Scientist: A tryptophan stands out at this site, with two binder helices resting against it. The target is a tetratricopeptide repeat protein from Rhizobium, possibly just one domain: MGRPERGLAAAQIALRINPRHPSWYNYYLSRILFQLGRYSEAAVLLEQRTFDSPIRHPRDMAWRAAAYGHLGRIEEANECGDVFVQAVRTLWIGDPAAGPAEYVDWLVDVSYLREPRDVERLRAGLRLAGLPA

The starting design is an 82-residue minibinder: MSRRSRRRRSNFKDDDSPQEALADEFMEEFQDALSDGVSPEEFLEEVGEEYADDPEVLPVWAAFAAAALAATDPEEFEELLQ

Modelled complex:
Amino acid sequence: MGRPERGLAAAQIALRINPRHPSWYNYYLSRILFQLGRYSEAAVLLEQRTFDSPIRHPRDMAWRAAAYGHLGRIEEANECGDVFVQAVRTLWIGDPAAGPAEYVDWLVDVSYLREPRDVERLRAGLRLAGLPA
Amino acid sequence: MSRRSRRRRSNFKDDDSPQEALADEFMEEFQDALSDGVSPEEFLEEVGEEYADDPEVLPVWAAFAAAALAATDPEEFEELLQ
Repeated sequence: MGRPERGLAAAQIALRINPRHPSWYNYYLSRILFQLGRYSEAAVLLEQRTFDSPIRHPRDMAWRAAAYGHLGRIEEANECGDVFVQAVRTLWIGDPAAGPAEYVDWLVDVSYLREPRDVERLRAGLRLAGLPA
Repeated sequence: MSRRSRRRRSNFKDDDSPQEALADEFMEEFQDALSDGVSPEEFLEEVGEEYADDPEVLPVWAAFAAAALAATDPEEFEELLQ
């Protein structure tokens, strides 16, 4: 019989050795919190990740916008949504006719969500942020 | 070929670090596991066993597992930090 707890125990030991998190940690934690409906906690982490250079973090800004949307923080959601569109447009090398709807489709695709309800939760938040989701 | 490579890399300049690319793969595996009815705890144990002896992967795995634990079992995560 394998030791299922060995894998978790190895992760727990690694955390004790290096308790400081890499910069990308907040993105994945925020994604999981969002999936659990814990939007306020997700927003705080995404704010920390995007504090210095929001335009350099298009995925984070999209999830931040969606979290604000679900929280009813609509002005903040709109601002983050605008930054998301600007950031993606700057880096886009696909169809030059693509616009915000295609940028949202790109975000959903690269976020890899298996469940339709999780896709709709993201899209609903993005719509509340003023994006064509 | 990873699912990330299917996501229209031709449409977007990709500058993710090797660690971020690996973390994206763990997120995809996590989403697959959840969709298949595997609990977060069961997923973390199974994948941790797979990479326990890989010194290049283990640090990335540990950080991802910490994030998943913090979101799904905050009491256990706090014990790790004590």

Colleague: That tryptophan is the target's W24. All the structures and binding effects here come from computer prediction, not from experiment.

Scientist: The binder's L44, in helix 3, grazes target G7. Does L44R improve predicted binding?

Colleague: No, it makes it far worse. Arginine only brushes target L8, and binder Q19 loses its hydrogen bond to W24. The charge may disturb how helix 3 sits.

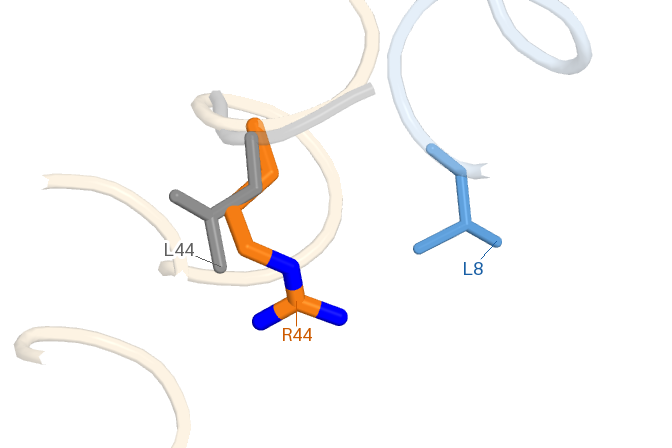
L44R beside target L8, with the old side chain gray, the new one orange and target residues blue. Dashes in these pictures mark polar contacts in a single prediction; the text counts only contacts that most of the models share.

Scientist: Binder A63, in helix 4, rests on target P22 and W24. What is predicted for A63M?

Colleague: Decline. Methionine keeps both and adds target L15, H21 and Y25, but those extra contacts may reflect crowding.

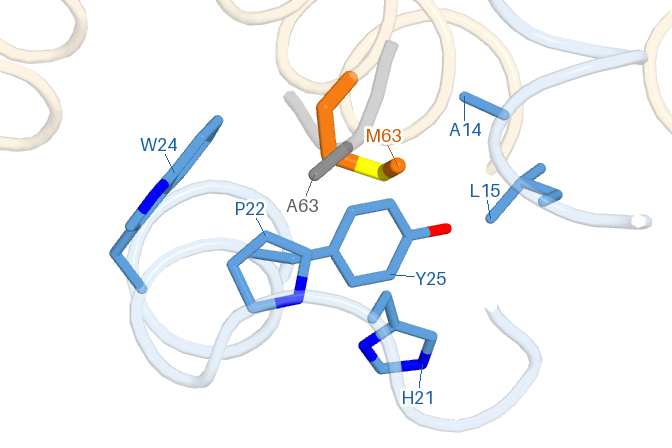
A63M with target A14, L15, H21, P22, W24 and Y25.

Scientist: Further along that helix, A70 meets target L29. Is modelled binding up, down or flat after A70I?

Colleague: Down, sharply. Isoleucine still meets L29, and binder R8 picks up target D109. The branched side chain probably needs more room than the helices leave.

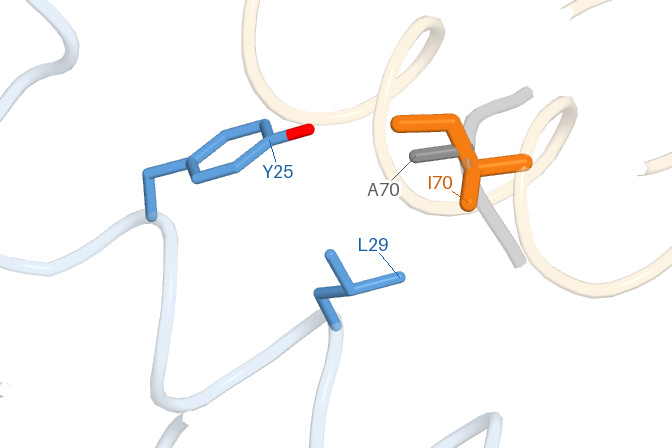
A70I with target Y25 and L29.

Scientist: The binder's R8, in a loop, has no stable contact in the current lead. Does R8H undermine predicted binding?

Colleague: No, it keeps pace. Histidine finds no partner either, though binder L80 gains target L15. The position seems to contribute little, and the starting design remains the lead.

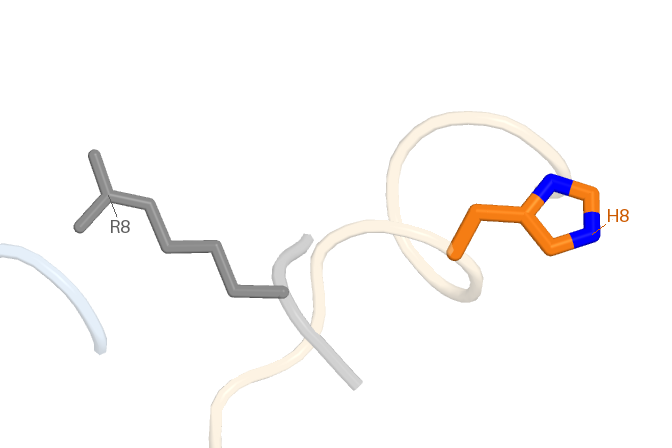
R8H, with the old binder overlaid on the new pose and no target residue close enough to draw.

Scientist: Binder M27, in helix 2, lies against target Y28, R31 and I32. Is M27E expected to bind better?

Colleague: No, far worse, and the mutant has no reliable placement on the target. Even with R31 nearby, a carboxylate is probably costly to bury between Y28 and I32.

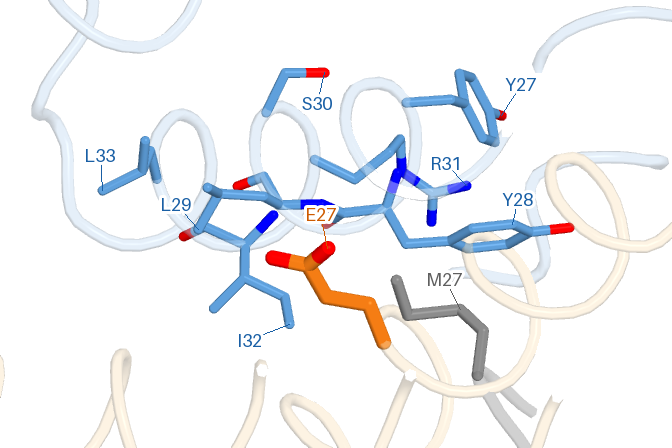
M27E laid onto the earlier pose, with target residues Y27 through L33.

Scientist: Binder A71, in helix 4, touches target I32 and L33 and makes a backbone hydrogen bond with R38. A verdict on the prediction on A71L?

Colleague: Decline, and a steep one. No dependable pose emerges. Leucine suits those hydrophobic neighbours chemically, so size is the likely problem.

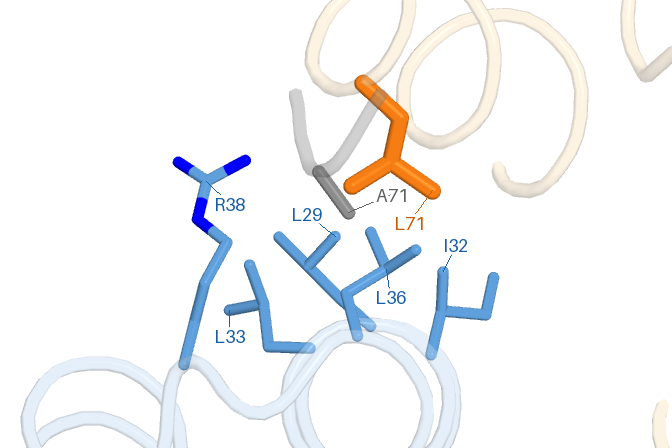
A71L with target L29, I32, L33, L36 and R38.

Scientist: In helix 1, binder R3 leans on target Y112 and hydrogen-bonds to it, close to the positive R114. Up, down or flat for R3L in the prediction?

Colleague: Flat. Leucine makes no lasting contact. Losing Y112 may be offset by removing the charge repulsion, or neither may matter much.

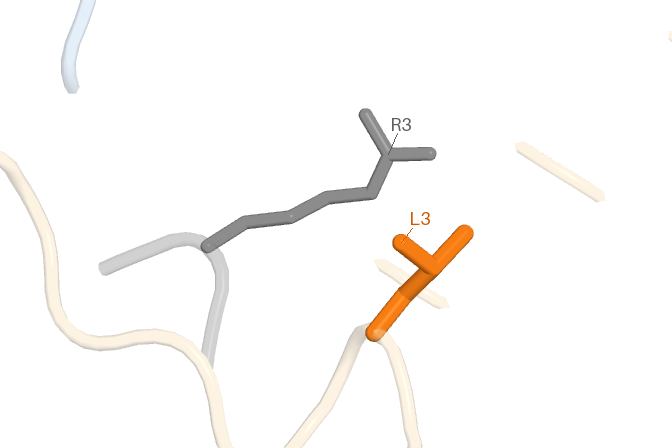
R3L, with the old binder overlaid on the new pose and no target residue within drawing range.

Scientist: Back to binder A71, against target I32 and L33. Does A71K undermine the lead's modelled binding?

Colleague: Yes, severely, and the pose becomes uncertain. Lysine presumably brings too much length, along with a positive charge near target R38.

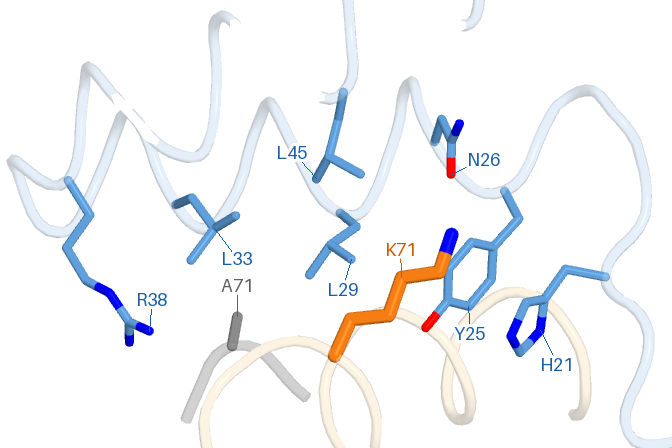
A71K laid onto the earlier pose, with target H21, Y25, N26, L29, L33, R38 and L45.

Scientist: Binder A66, in helix 4, sits on target L15. Does A66G improve the predicted binding?

Colleague: No, it worsens it. Glycine only skims target Y25, although binder A62 and L81 gain target A11 and L15, respectively. Removing the methyl group probably costs both packing and helix stability.

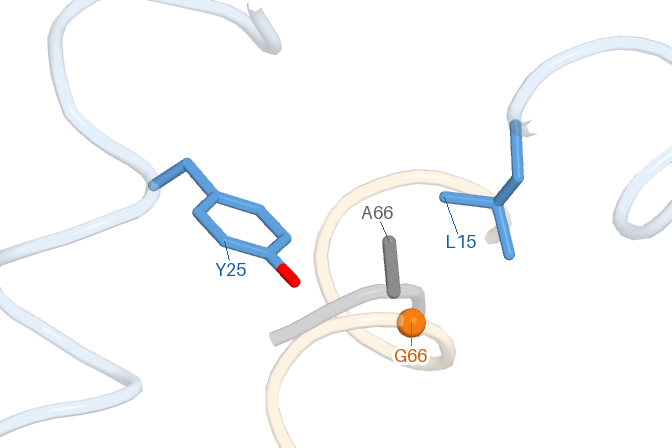
A66G with target L15 and Y25.

Scientist: And A71D, replacing the binder alanine beside target I32, L33 and R38? The predicted effect?

Colleague: Decline, a large one, with no trustworthy pose. Aspartate could in principle pair with R38, but it likely fits poorly against the hydrophobic residues.

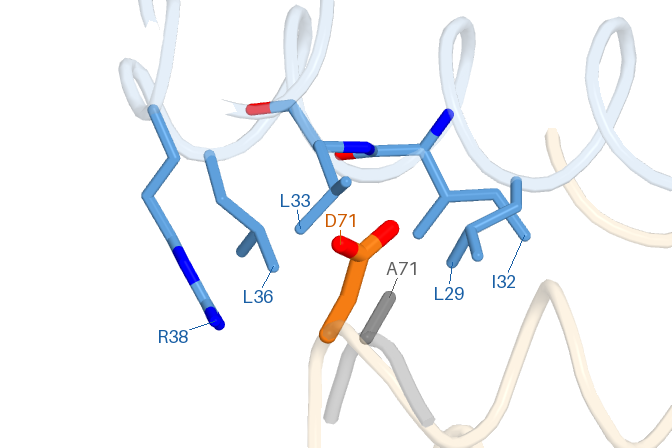
A71D laid onto the earlier pose, with target L29, I32, L33, L36 and R38.

Scientist: Binder E28, in helix 2, presses against target Y112. After E28P, is expected binding up, down or flat?

Colleague: Far down, and the binder's position is unresolved. Proline lacks the backbone hydrogen a helix needs, so it probably distorts this heavily used helix.

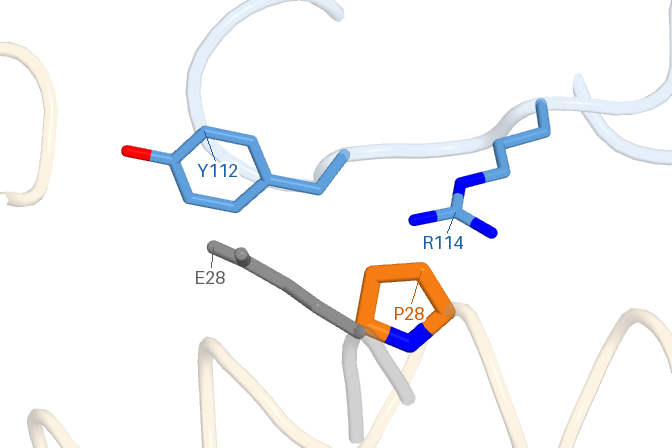
E28P with target Y112 and R114.

Scientist: Does A71V, at the binder's contact with target I32 and L33, undermine what the lead is predicted to do well?

Colleague: Yes, badly. Valine touches target L36 instead, and the backbone bond to R38 is gone. Even this small enlargement seems to prevent a close approach.

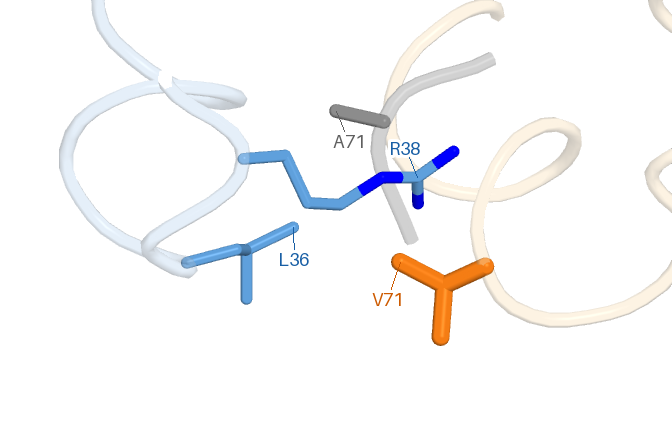
A71V with target L36 and R38, the old binder overlaid on the new pose.

Scientist: In the binder's loop, N11 lies on target W92 and G94, with backbone-to-backbone hydrogen bonds to I93 and G94. Does N11D improve modelled binding?

Colleague: No, it's roughly neutral. Aspartate keeps all those contacts, probably because it has a similar shape and the bonds use the main chain. The lead keeps N11.

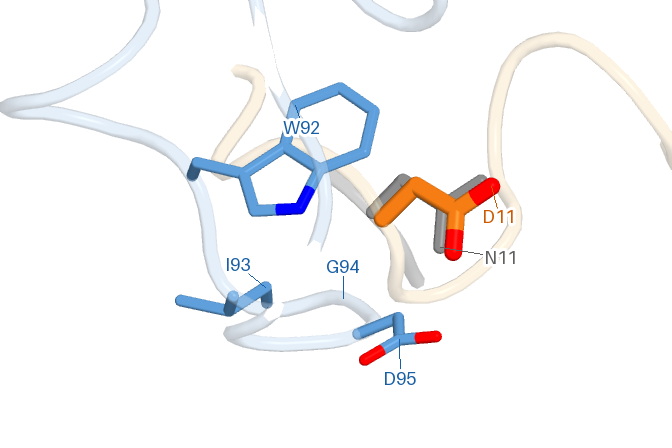
N11D with target W92, I93, G94 and D95.

Scientist: Nearby, the binder's loop residue D15 has no consistent partner. A verdict on the computed effect of D15I?

Colleague: Improvement. Isoleucine settles against target H57 and L91, and binder D16 gains a hydrogen bond to H57. It likely extends the hydrophobic patch where binder F12 already meets L91. This mutant becomes the current lead.

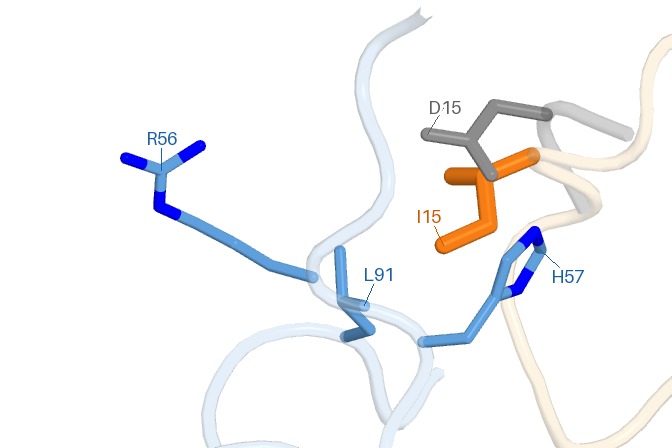
D15I with target R56, H57 and L91.

Scientist: On that lead, take M27F, where the binder's methionine contacts target Y28, R31 and I32. Is predicted binding up, down or flat?

Colleague: Down. Phenylalanine keeps Y28 and R31 but loses I32. Binder E45 and F64 gain target L8 and W24, respectively, but binder I15 loses H57 and L91, and K13 stops packing against L91. The rigid ring may fit less well than flexible methionine, so M27 stays.

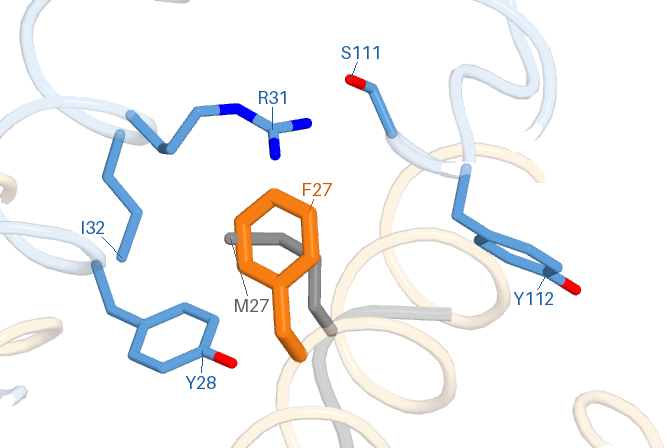
M27F with target Y28, R31, I32, S111 and Y112.

Scientist: Binder F77, in helix 5, rests on target L15. Does F77Y undermine the D15I lead's expected binding?

Colleague: No, it builds on it. Tyrosine only lightly touches target H21 and Y25, while binder E45 gains hydrogen bonds to the backbone of target G7 and L8. The binder's D16–H57 bond and its A66 contact with L15 disappear. The benefit may come from a small resettling, since the tyrosine's own contacts don't explain it. The lead now carries D15I+F77Y.

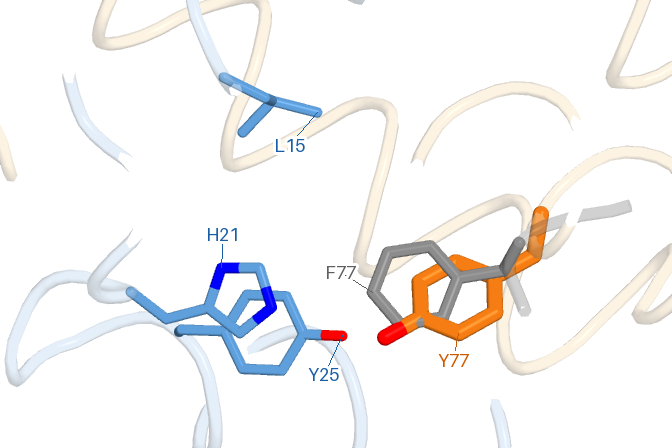
F77Y with target L15, H21 and Y25.

Scientist: Does adding A71I, where the binder's alanine meets target I32 and L33, improve predicted binding?

Colleague: No, it makes it far worse. Isoleucine holds no stable contact and the binder shifts. Its A63, A65 and A66 gain target Y25, A11 and L15, respectively, but Q19 loses its bond to W24 and E45 lets go of G7. Every replacement tried here is larger than alanine, which suggests a lack of space.

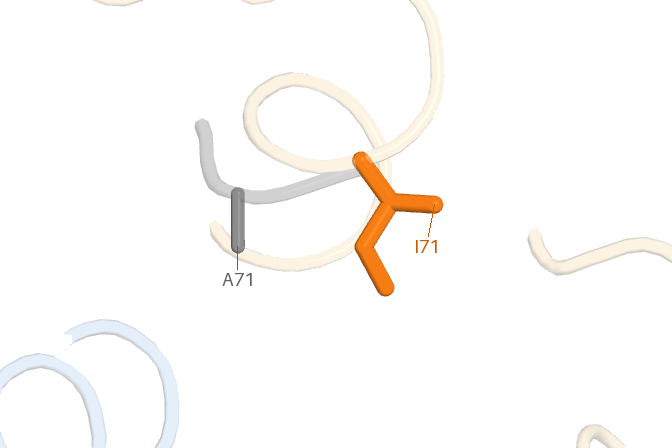
A71I, with the old binder overlaid on the new pose and no target residue near enough to show.

Scientist: Which design comes out best overall?

Colleague: D15I+F77Y, predicted to bind far better than the start, with a confidently modelled interface: MSRRSRRRRSNFKDIDSPQEALADEFMEEFQDALSDGVSPEEFLEEVGEEYADDPEVLPVWAAFAAAALAATDPEEYEELLQ

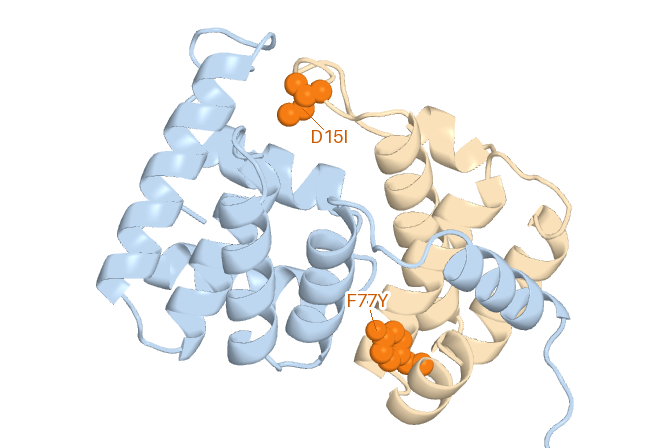
The final complex, with the target pale blue, the binder pale orange and the side chains that differ from the start as orange spheres.

Scientist: So what does this target want from a binder?

Colleague: The predictions favor close hydrophobic packing around target W24, Y28, L29 and I32. Binder helix 2 supplies a flexible, nonpolar M27, while helix 4 needs the small alanines at 63, 70 and 71, and does better with alanine than glycine at 66.

In the binder's loop, F12 and the hydrophobic I15 cover target L91, next to the backbone bonds from N11 and K13. Tyrosine is preferred to phenylalanine at binder position 77. Polar contacts complete the modelled interface, though these positions were not mutated: binder D24 pairs with target R59, D32 and D36 with R114, and E45 with the backbone of R6 through L8.

Binder positions 3, 8 and 11 tolerate the changes tried. The predictions argue against enlarging the tightly packed alanines, putting an acid or an aromatic ring at 27, placing arginine at 44, or interrupting helix 2 with proline.